Antibody Fv variants against a Brucella/Ochrobactrum glyoxalase-family protein

The binder covers two helical stretches and neighbouring loops on a Glyoxalase/Bleomycin resistance/Dioxygenase superfamily protein from the Brucella/Ochrobactrum group. This surface mixes nonpolar patches, exposed backbone and charged side chains.

Target sequence: MNIIAHVEIPVTDIDRAIAFYSDVFRVGFGKIAEIHGNRMAYFPFEEGKEGASCALAEGEVYVPTVNGAIIYFSVTDIDAVIARATAIGSDLLFPKTALPDGGFVAEILDSEGNRIAIQQL

Starting Fv: VH: QVQLQESGPGLVKPSETLSLTCTVSGFSKYLNAVHWVRQAPGKGLEWLGVISGEGNSEYNTPFTSRLTISVDTSKNQFSLKLSSVTAADTAVYYCARFGVGAEHHWGQGTLVTVSS VL: EIVLTQSPDFQSVTPKEKVTITCRASQSVDNYLHWYQQKPDQSPKLLIKHADELVSGIPSRFSGSGSGTDFTLTINSLEAEDAATYYCQQRDESPLTFGQGTKLEIK

A model of the two together, with the target as the first chain:
Amino acid sequence: MNIIAHVEIPVTDIDRAIAFYSDVFRVGFGKIAEIHGNRMAYFPFEEGKEGASCALAEGEVYVPTVNGAIIYFSVTDIDAVIARATAIGSDLLFPKTALPDGGFVAEILDSEGNRIAIQQL
Amino acid sequence: QVQLQESGPGLVKPSETLSLTCTVSGFSKYLNAVHWVRQAPGKGLEWLGVISGEGNSEYNTPFTSRLTISVDTSKNQFSLKLSSVTAADTAVYYCARFGVGAEHHWGQGTLVTVSS
Amino acid sequence: EIVLTQSPDFQSVTPKEKVTITCRASQSVDNYLHWYQQKPDQSPKLLIKHADELVSGIPSRFSGSGSGTDFTLTINSLEAEDAATYYCQQRDESPLTFGQGTKLEIK
């Protein structure tokens, strides 16, 4: 059993964050949900596919940081994602780097100030 | 409010270097990038390239040998240099922001004429 | 590179008429297609974002439609002030590209 079931990415401005992740990763979000006084926007999630569910989370306890856990987003074209991020001014915090067993990784800054990772396997 | 303003010489001699500055204000804490776009008289819009506040850049392929885009974050200034200019480089030059959610802001544009 | 082809290149129109301008992309740009209006000696002005979203402050006679490769800008009941050149732009991938432009003139 993979023990990571759900991930929450802290955001200060959920509408801005939805726009960032939509533009850079080309994903869609549903309506913003309210859960326990917090606002949540869920990434697409398909049962039977690899990975955990994930949400952008706005609320008092959700404070963005470059020093937290690093979420790795799987992409099919890391160069295109980096180019889209550059076009809107996202900082490249760790350059595109080859992995030992093939593929590539990079790290960027999201709209909220989180360090996030991109991987192409 | 995001604001962009181009400045620089309006007349440049052939074979010399065209040099422009874009001064910006109202950029957010994150996601700071400037695009350069030009428009020859009576012609369409041509994207030249982009640079982020950290200096990550991308150039349109035809310009990679002649174009340099740079940033000085301490002055909120983005610069464009185009070397070895000819009459074909006569255009209005714009700096612009193309942000998340189709945000957009354009400078006023500055005409640069390449002439002896 | 994604080529955007506009049609027509030029149109002379009568006030109050409906005007339709098309933009065709050489590959899908999903809804990352935007429409600009440019008057002489002015910067481009965004009218429609994401193919069909009217920008705040733009008159409701402007509308956009389409997705993927085929897009349309519509001006319902043209006004004299709408005489301008119109461009589509894609922001789906680098290099960013523009259509060649459509010039509208008033008869």

All structures and outcomes here are model predictions rather than measurements. Binder residues are marked HC (heavy chain) or LC (light chain), and unmarked residues belong to the target. Numbering is sequential along each chain. The starting Fv serves as the current lead until a mutant replaces it.

1. Q: HC Ser52 rests against target Gly89, and the HC Gly101 backbone hydrogen-bonds to Asp23. What does HC Ser52Asn/Gly101Phe do? A: Predicted binding is greatly reduced, and the model finds no reliable pose. A phenyl ring may not fit where glycine approaches Asp23, though either substitution could be responsible.

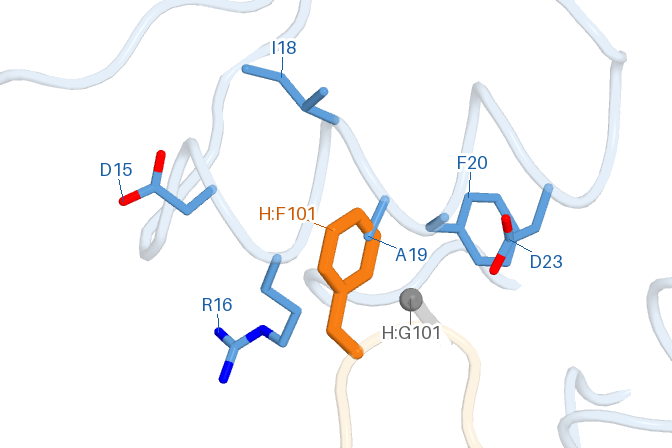
HC Gly101Phe is laid onto the earlier pose near Ala19, Phe20 and Asp23, with the old side chain gray, the new one orange and target residues blue. Dashes in these pictures mark polar contacts in a single prediction; the text goes by what most predictions agree on, which may be fewer bonds.

2. Q: HC Val100 nestles against Ala19, Phe20 and Ile88, while LC Asp92 forms a salt bridge with Arg26. How does HC Val100Gly/LC Asp92Gly fare? A: It is far less likely to bind, by the model, and cannot be placed with confidence. The glycines presumably give up both nonpolar packing and charge pairing.

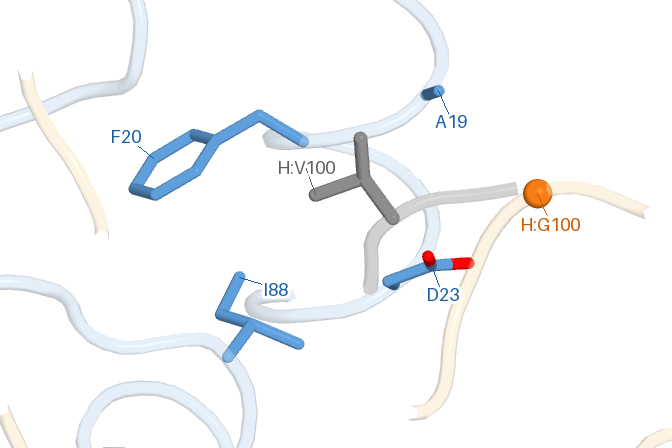
HC Val100Gly is overlaid on the earlier pose beside Ala19, Phe20 and Ile88.

3. Q: HC Glu54 touches the like-charged Asp91, while LC Tyr32 lies against Arg26 and hydrogen-bonds to the Ser22 backbone. What follows from HC Glu54Tyr/LC Tyr32Lys? A: The pair is predicted to impair binding severely. No dependable pose emerges, but lysine might repel Arg26, and the new tyrosine might crowd Asp91.

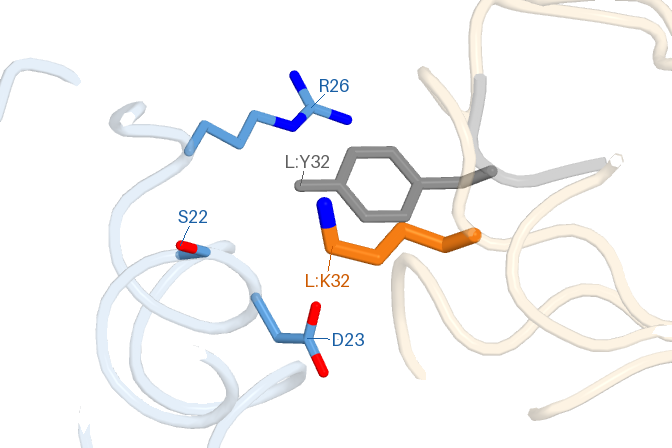
LC Tyr32Lys is shown with Ser22, Asp23 and Arg26.

4. Q: HC Tyr30 covers Leu109, Glu112 and Gly113, and HC Val100 meets the nonpolar patch around Phe20. What about HC Tyr30Arg/Val100Ala? A: Predicted binding is sharply reduced, leaving the contacts uncertain. Alanine may underfill the patch, or arginine may sit poorly against Leu109.

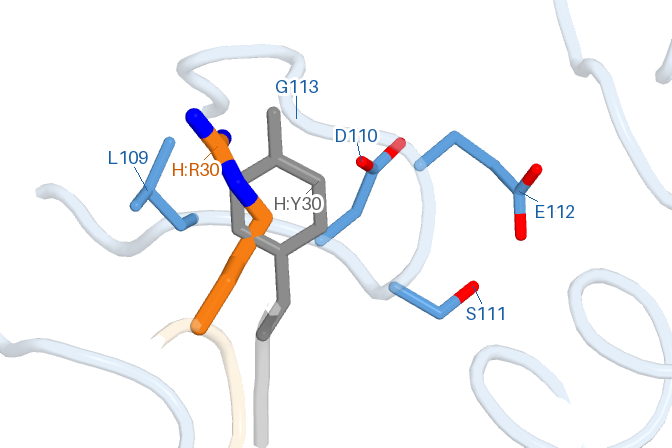
HC Tyr30Arg appears beside the target stretch from Leu109 to Gly113.

5. Q: HC Leu31 contacts Phe20, Gly89, Ser90 and Ser111, whereas LC Ser94 only grazes Ala83. What is the effect of HC Leu31Ala/LC Ser94Asp? A: By the model, this mutant is much less likely to bind, and it has no settled pose. Trimming leucine could leave a cavity, while aspartate would bring charge to a nonpolar spot.

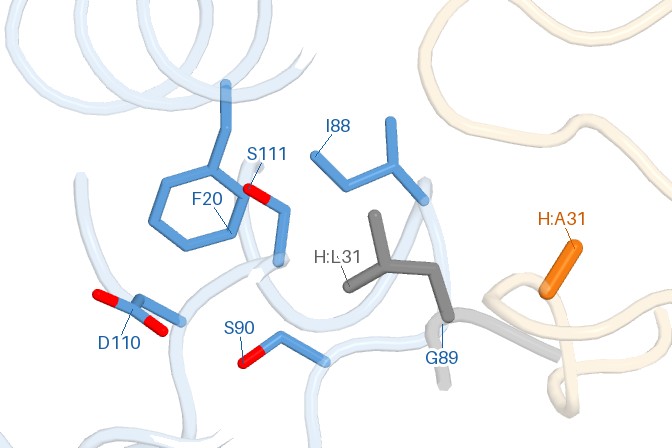
HC Leu31Ala is drawn with Phe20, Gly89, Ser90 and Ser111.

6. Q: HC Val50 touches Ala87, and LC Tyr32 meets Ser22 and Arg26. How does HC Val50Ile/LC Tyr32Arg compare? A: Predicted binding is greatly reduced, with no trustworthy complex to inspect. As in mutant 3, a positive charge beside Arg26 is suspect, although neither mutant isolates it.

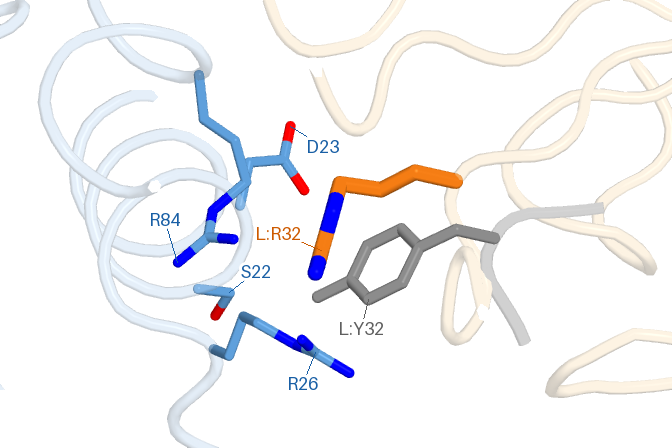
LC Tyr32Arg is shown near Ser22, Asp23 and Arg26.

7. Q: HC Glu54 holds its negative charge close to Asp91. What does HC Glu54Asn do? A: Predicted binding is improved, and this becomes the current lead. HC Asn54 still touches Asp91, hydrogen-bonds to it through its own backbone, and also bonds to the Leu92 backbone. HC Asn56 gains a hydrogen bond to Thr86. A compact, neutral side chain probably relieves repulsion while fitting closely against this loop.

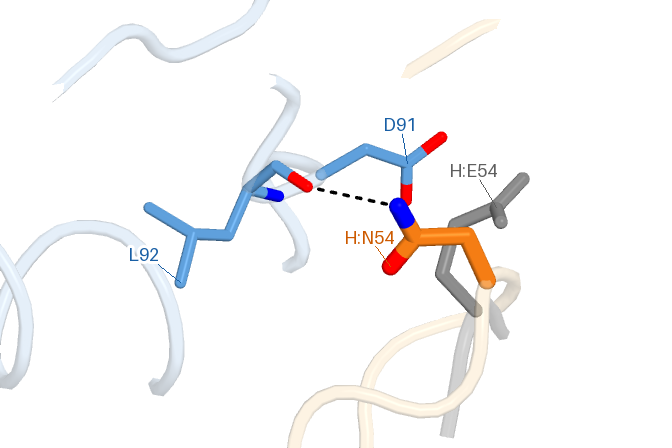
HC Glu54Asn sits beside Asp91 and Leu92.

8. Q: HC Asn54 bonds to Asp91 and Leu92, while HC Asn56 bonds to Thr86 and leans on Leu92. What comes of HC Asn54Tyr/Asn56Ile? A: It is predicted to impair binding severely, and the pose is unresolved. The bulkier residues likely disrupt the hydrogen bonds that the asparagines make.

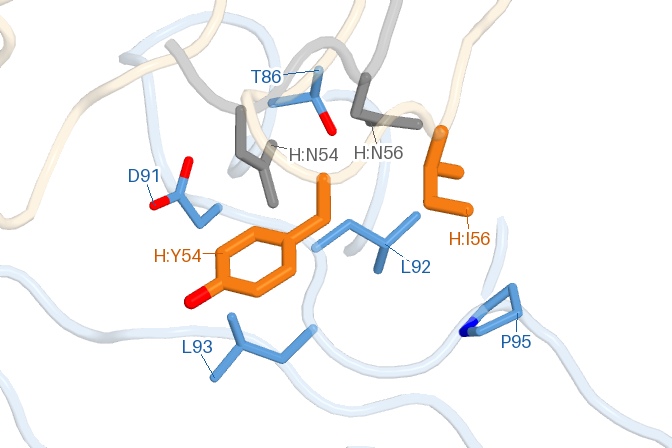
HC Asn54Tyr/Asn56Ile is drawn with Thr86, Asp91 and Leu92.

9. Q: HC Glu58 just brushes Ala83, and LC Leu96 makes no consistent target contact. How does HC Glu58Tyr/LC Leu96Phe fare? A: It is far more likely to bind, by the model, and both substitutions join the current lead. HC Tyr58 lies against Ala83 and Thr86, and LC Phe96 against Ala83 and Ala87. HC Ser52 and the HC Gly53 backbone gain hydrogen bonds to Asp91, and LC Asp30 gains packing against Arg26, though HC Gly101 loses its bond to Asp23. The rings plausibly fill space above the helix's small side chains, but their shares cannot be separated.

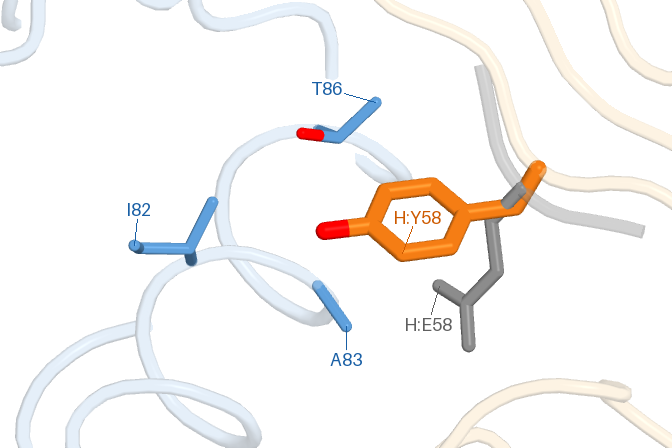
HC Glu58Tyr appears with Ile82, Ala83 and Thr86.

10. Q: HC Phe98 skims Ala87 and Ile88, and HC Gly99 scarcely reaches Ile88. What about HC Phe98Ala/Gly99Tyr? A: Predicted binding is reduced. HC Ala98 keeps the faint contacts, HC Tyr99 finds no steady partner, and HC Tyr30 loses a contact with Ser111. These contacts explain little, and the cost may lie in loop shape.

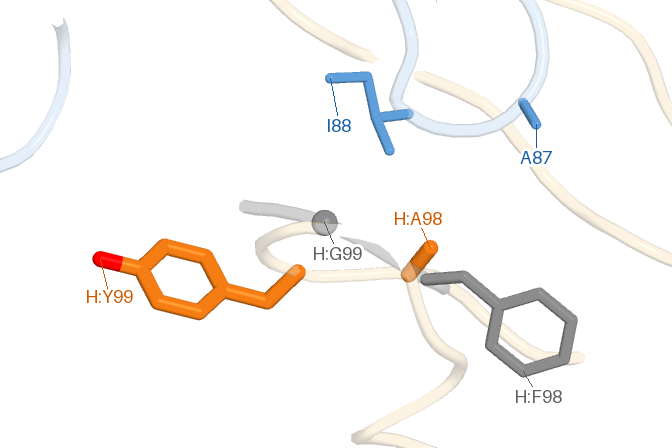
HC Phe98Ala/Gly99Tyr is shown with Ala87 and Ile88.

11. Q: HC Val100 sits against Ala19, Phe20 and Ile88. What does HC Val100Pro do? A: Predicted binding is essentially unchanged, so the current lead stays. Proline touches the same residues, suggesting it fills the patch comparably. The HC Gly101 backbone and LC His50 gain hydrogen bonds to Asp23 without evident benefit.

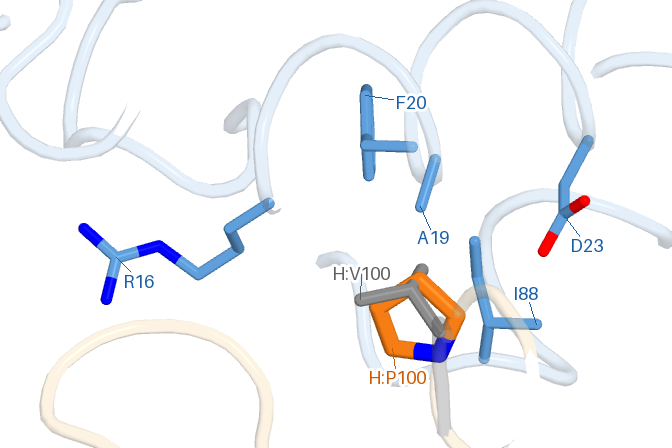
HC Val100Pro is drawn beside Ala19, Phe20, Asp23 and Ile88.

12. Q: HC Val100 occupies that same patch, while LC Ser94 now lacks a steady target contact. What follows from HC Val100Pro/LC Ser94Ile? A: The pair is predicted to improve binding, and both are carried forward. LC Ile94 reaches Ala83 and Ala87, while HC Pro100 touches Ala19 and Ile88. HC Asn56 settles against Thr86, and the backbones of HC Gly101 and LC Asp92 bond to Asp23 and Arg26, respectively. LC Asp30 loses its packing and salt bridge with Arg26, and LC Tyr32 loses a bond to the Asp23 backbone. Since proline alone makes little difference, isoleucine's nonpolar packing probably supplies the gain, perhaps with proline's help.

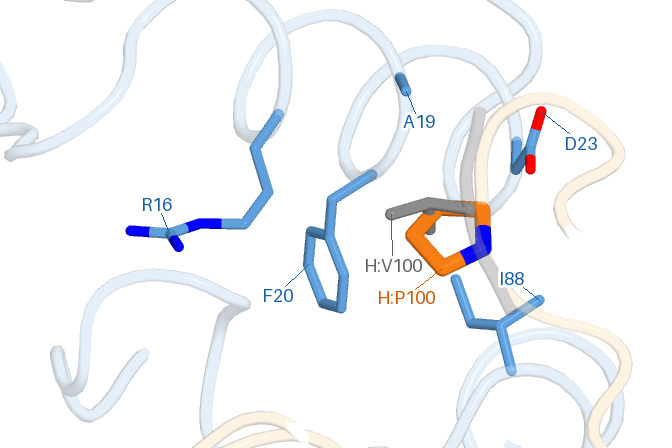
HC Val100Pro appears with Ala19, Phe20, Asp23 and Ile88.

13. Q: HC Asn54 engages Asp91 and the Leu92 backbone. How does HC Asn54Ser compare? A: It is about as likely to bind, by the model, and the current lead keeps asparagine. Serine makes the same contacts, although HC Ala33 loses touch with Gly89 and HC Gly53 loses its bond to Asp91. Either small polar residue seems to suffice.

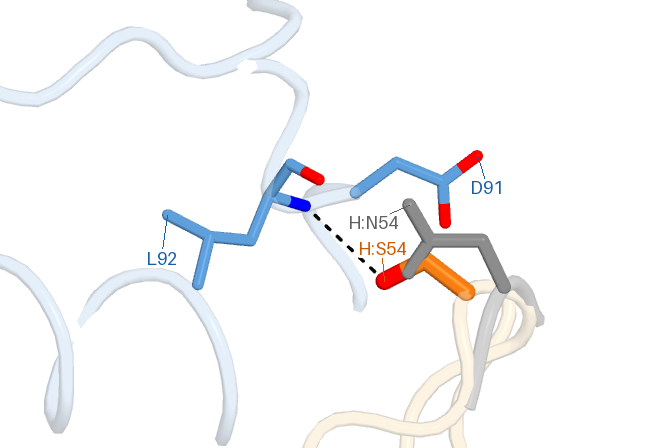
HC Asn54Ser is shown beside Asp91 and Leu92.

14. Q: HC Tyr30 spans Leu109, Ser111, Glu112 and Gly113. What is the effect of HC Tyr30Thr? A: Predicted binding is roughly unchanged, and tyrosine stays. Threonine touches only Leu109 and Ser111 but adds a hydrogen bond to the Ser111 backbone, which may offset its smaller footprint.

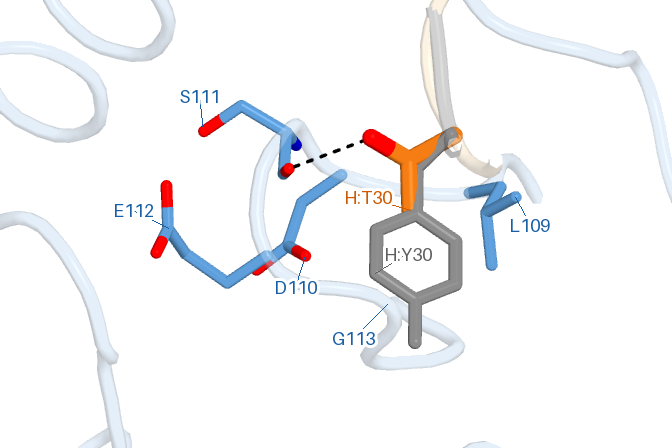
HC Tyr30Thr is drawn along the target stretch from Leu109 to Gly113.

15. Q: LC Tyr32 lies against Arg26, and LC Ile94 against Ala83 and Ala87. What comes of LC Tyr32Trp/Ile94Val? A: Predicted binding is about the same, and neither substitution is kept. Tryptophan covers Ser22, Asp23 and Arg26, valine reaches only Ala83, and HC Ala33 loses contact with Gly89. Both substitutions may be neutral, or their effects may cancel.

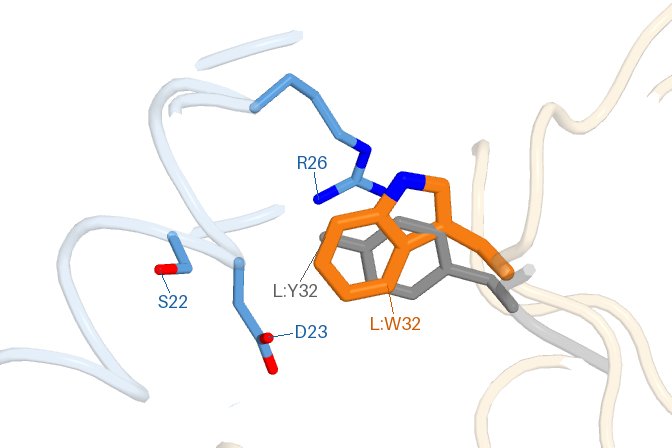
LC Tyr32Trp appears with Ser22, Asp23 and Arg26.

The best design overall is mutant 12, which carries HC Glu54Asn/Glu58Tyr/Val100Pro and LC Ser94Ile/Leu96Phe. By the model, it is far more likely to bind than the starting Fv, and its interface is predicted with confidence.

Final sequence: VH: QVQLQESGPGLVKPSETLSLTCTVSGFSKYLNAVHWVRQAPGKGLEWLGVISGNGNSYYNTPFTSRLTISVDTSKNQFSLKLSSVTAADTAVYYCARFGPGAEHHWGQGTLVTVSS VL: EIVLTQSPDFQSVTPKEKVTITCRASQSVDNYLHWYQQKPDQSPKLLIKHADELVSGIPSRFSGSGSGTDFTLTINSLEAEDAATYYCQQRDEIPFTFGQGTKLEIK

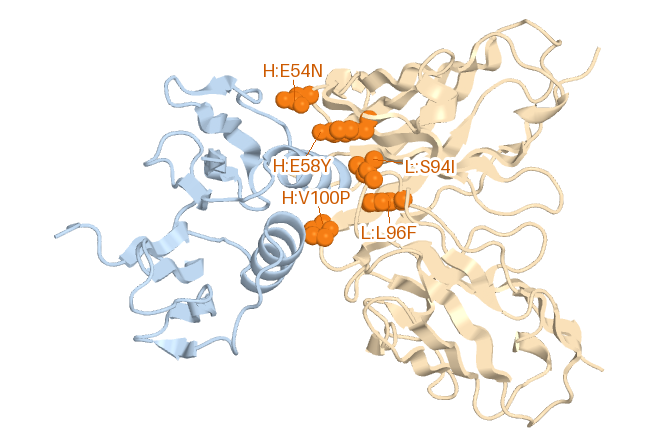
The whole final complex shows the target in pale blue, the binder in pale orange and side chains that differ from the start as orange spheres.

The predictions favor nonpolar cover over the target helix at Ala83, Thr86 and Ala87, using aromatic rings at HC 58 and LC 96 and a branched aliphatic residue at LC 94. Around Ala19, Phe20 and Ile88, they favor keeping HC Leu31, with valine or proline at HC 100 followed by HC Gly101. Near Asp91 and Leu92, they prefer asparagine or serine at HC 54, alongside HC Asn56. Arg26 is best met by an aromatic residue at LC 32 and the negative charge of LC Asp92, while HC 30 accepts tyrosine or threonine.

The predictions disfavor glutamate at HC 54, beside Asp91. With less certainty, because these substitutions come in pairs, they also argue against positive charge at LC 32, bulk at HC 54, HC 99 or HC 101, and shrinking the nonpolar side chains at HC 31, HC 98 or HC 100.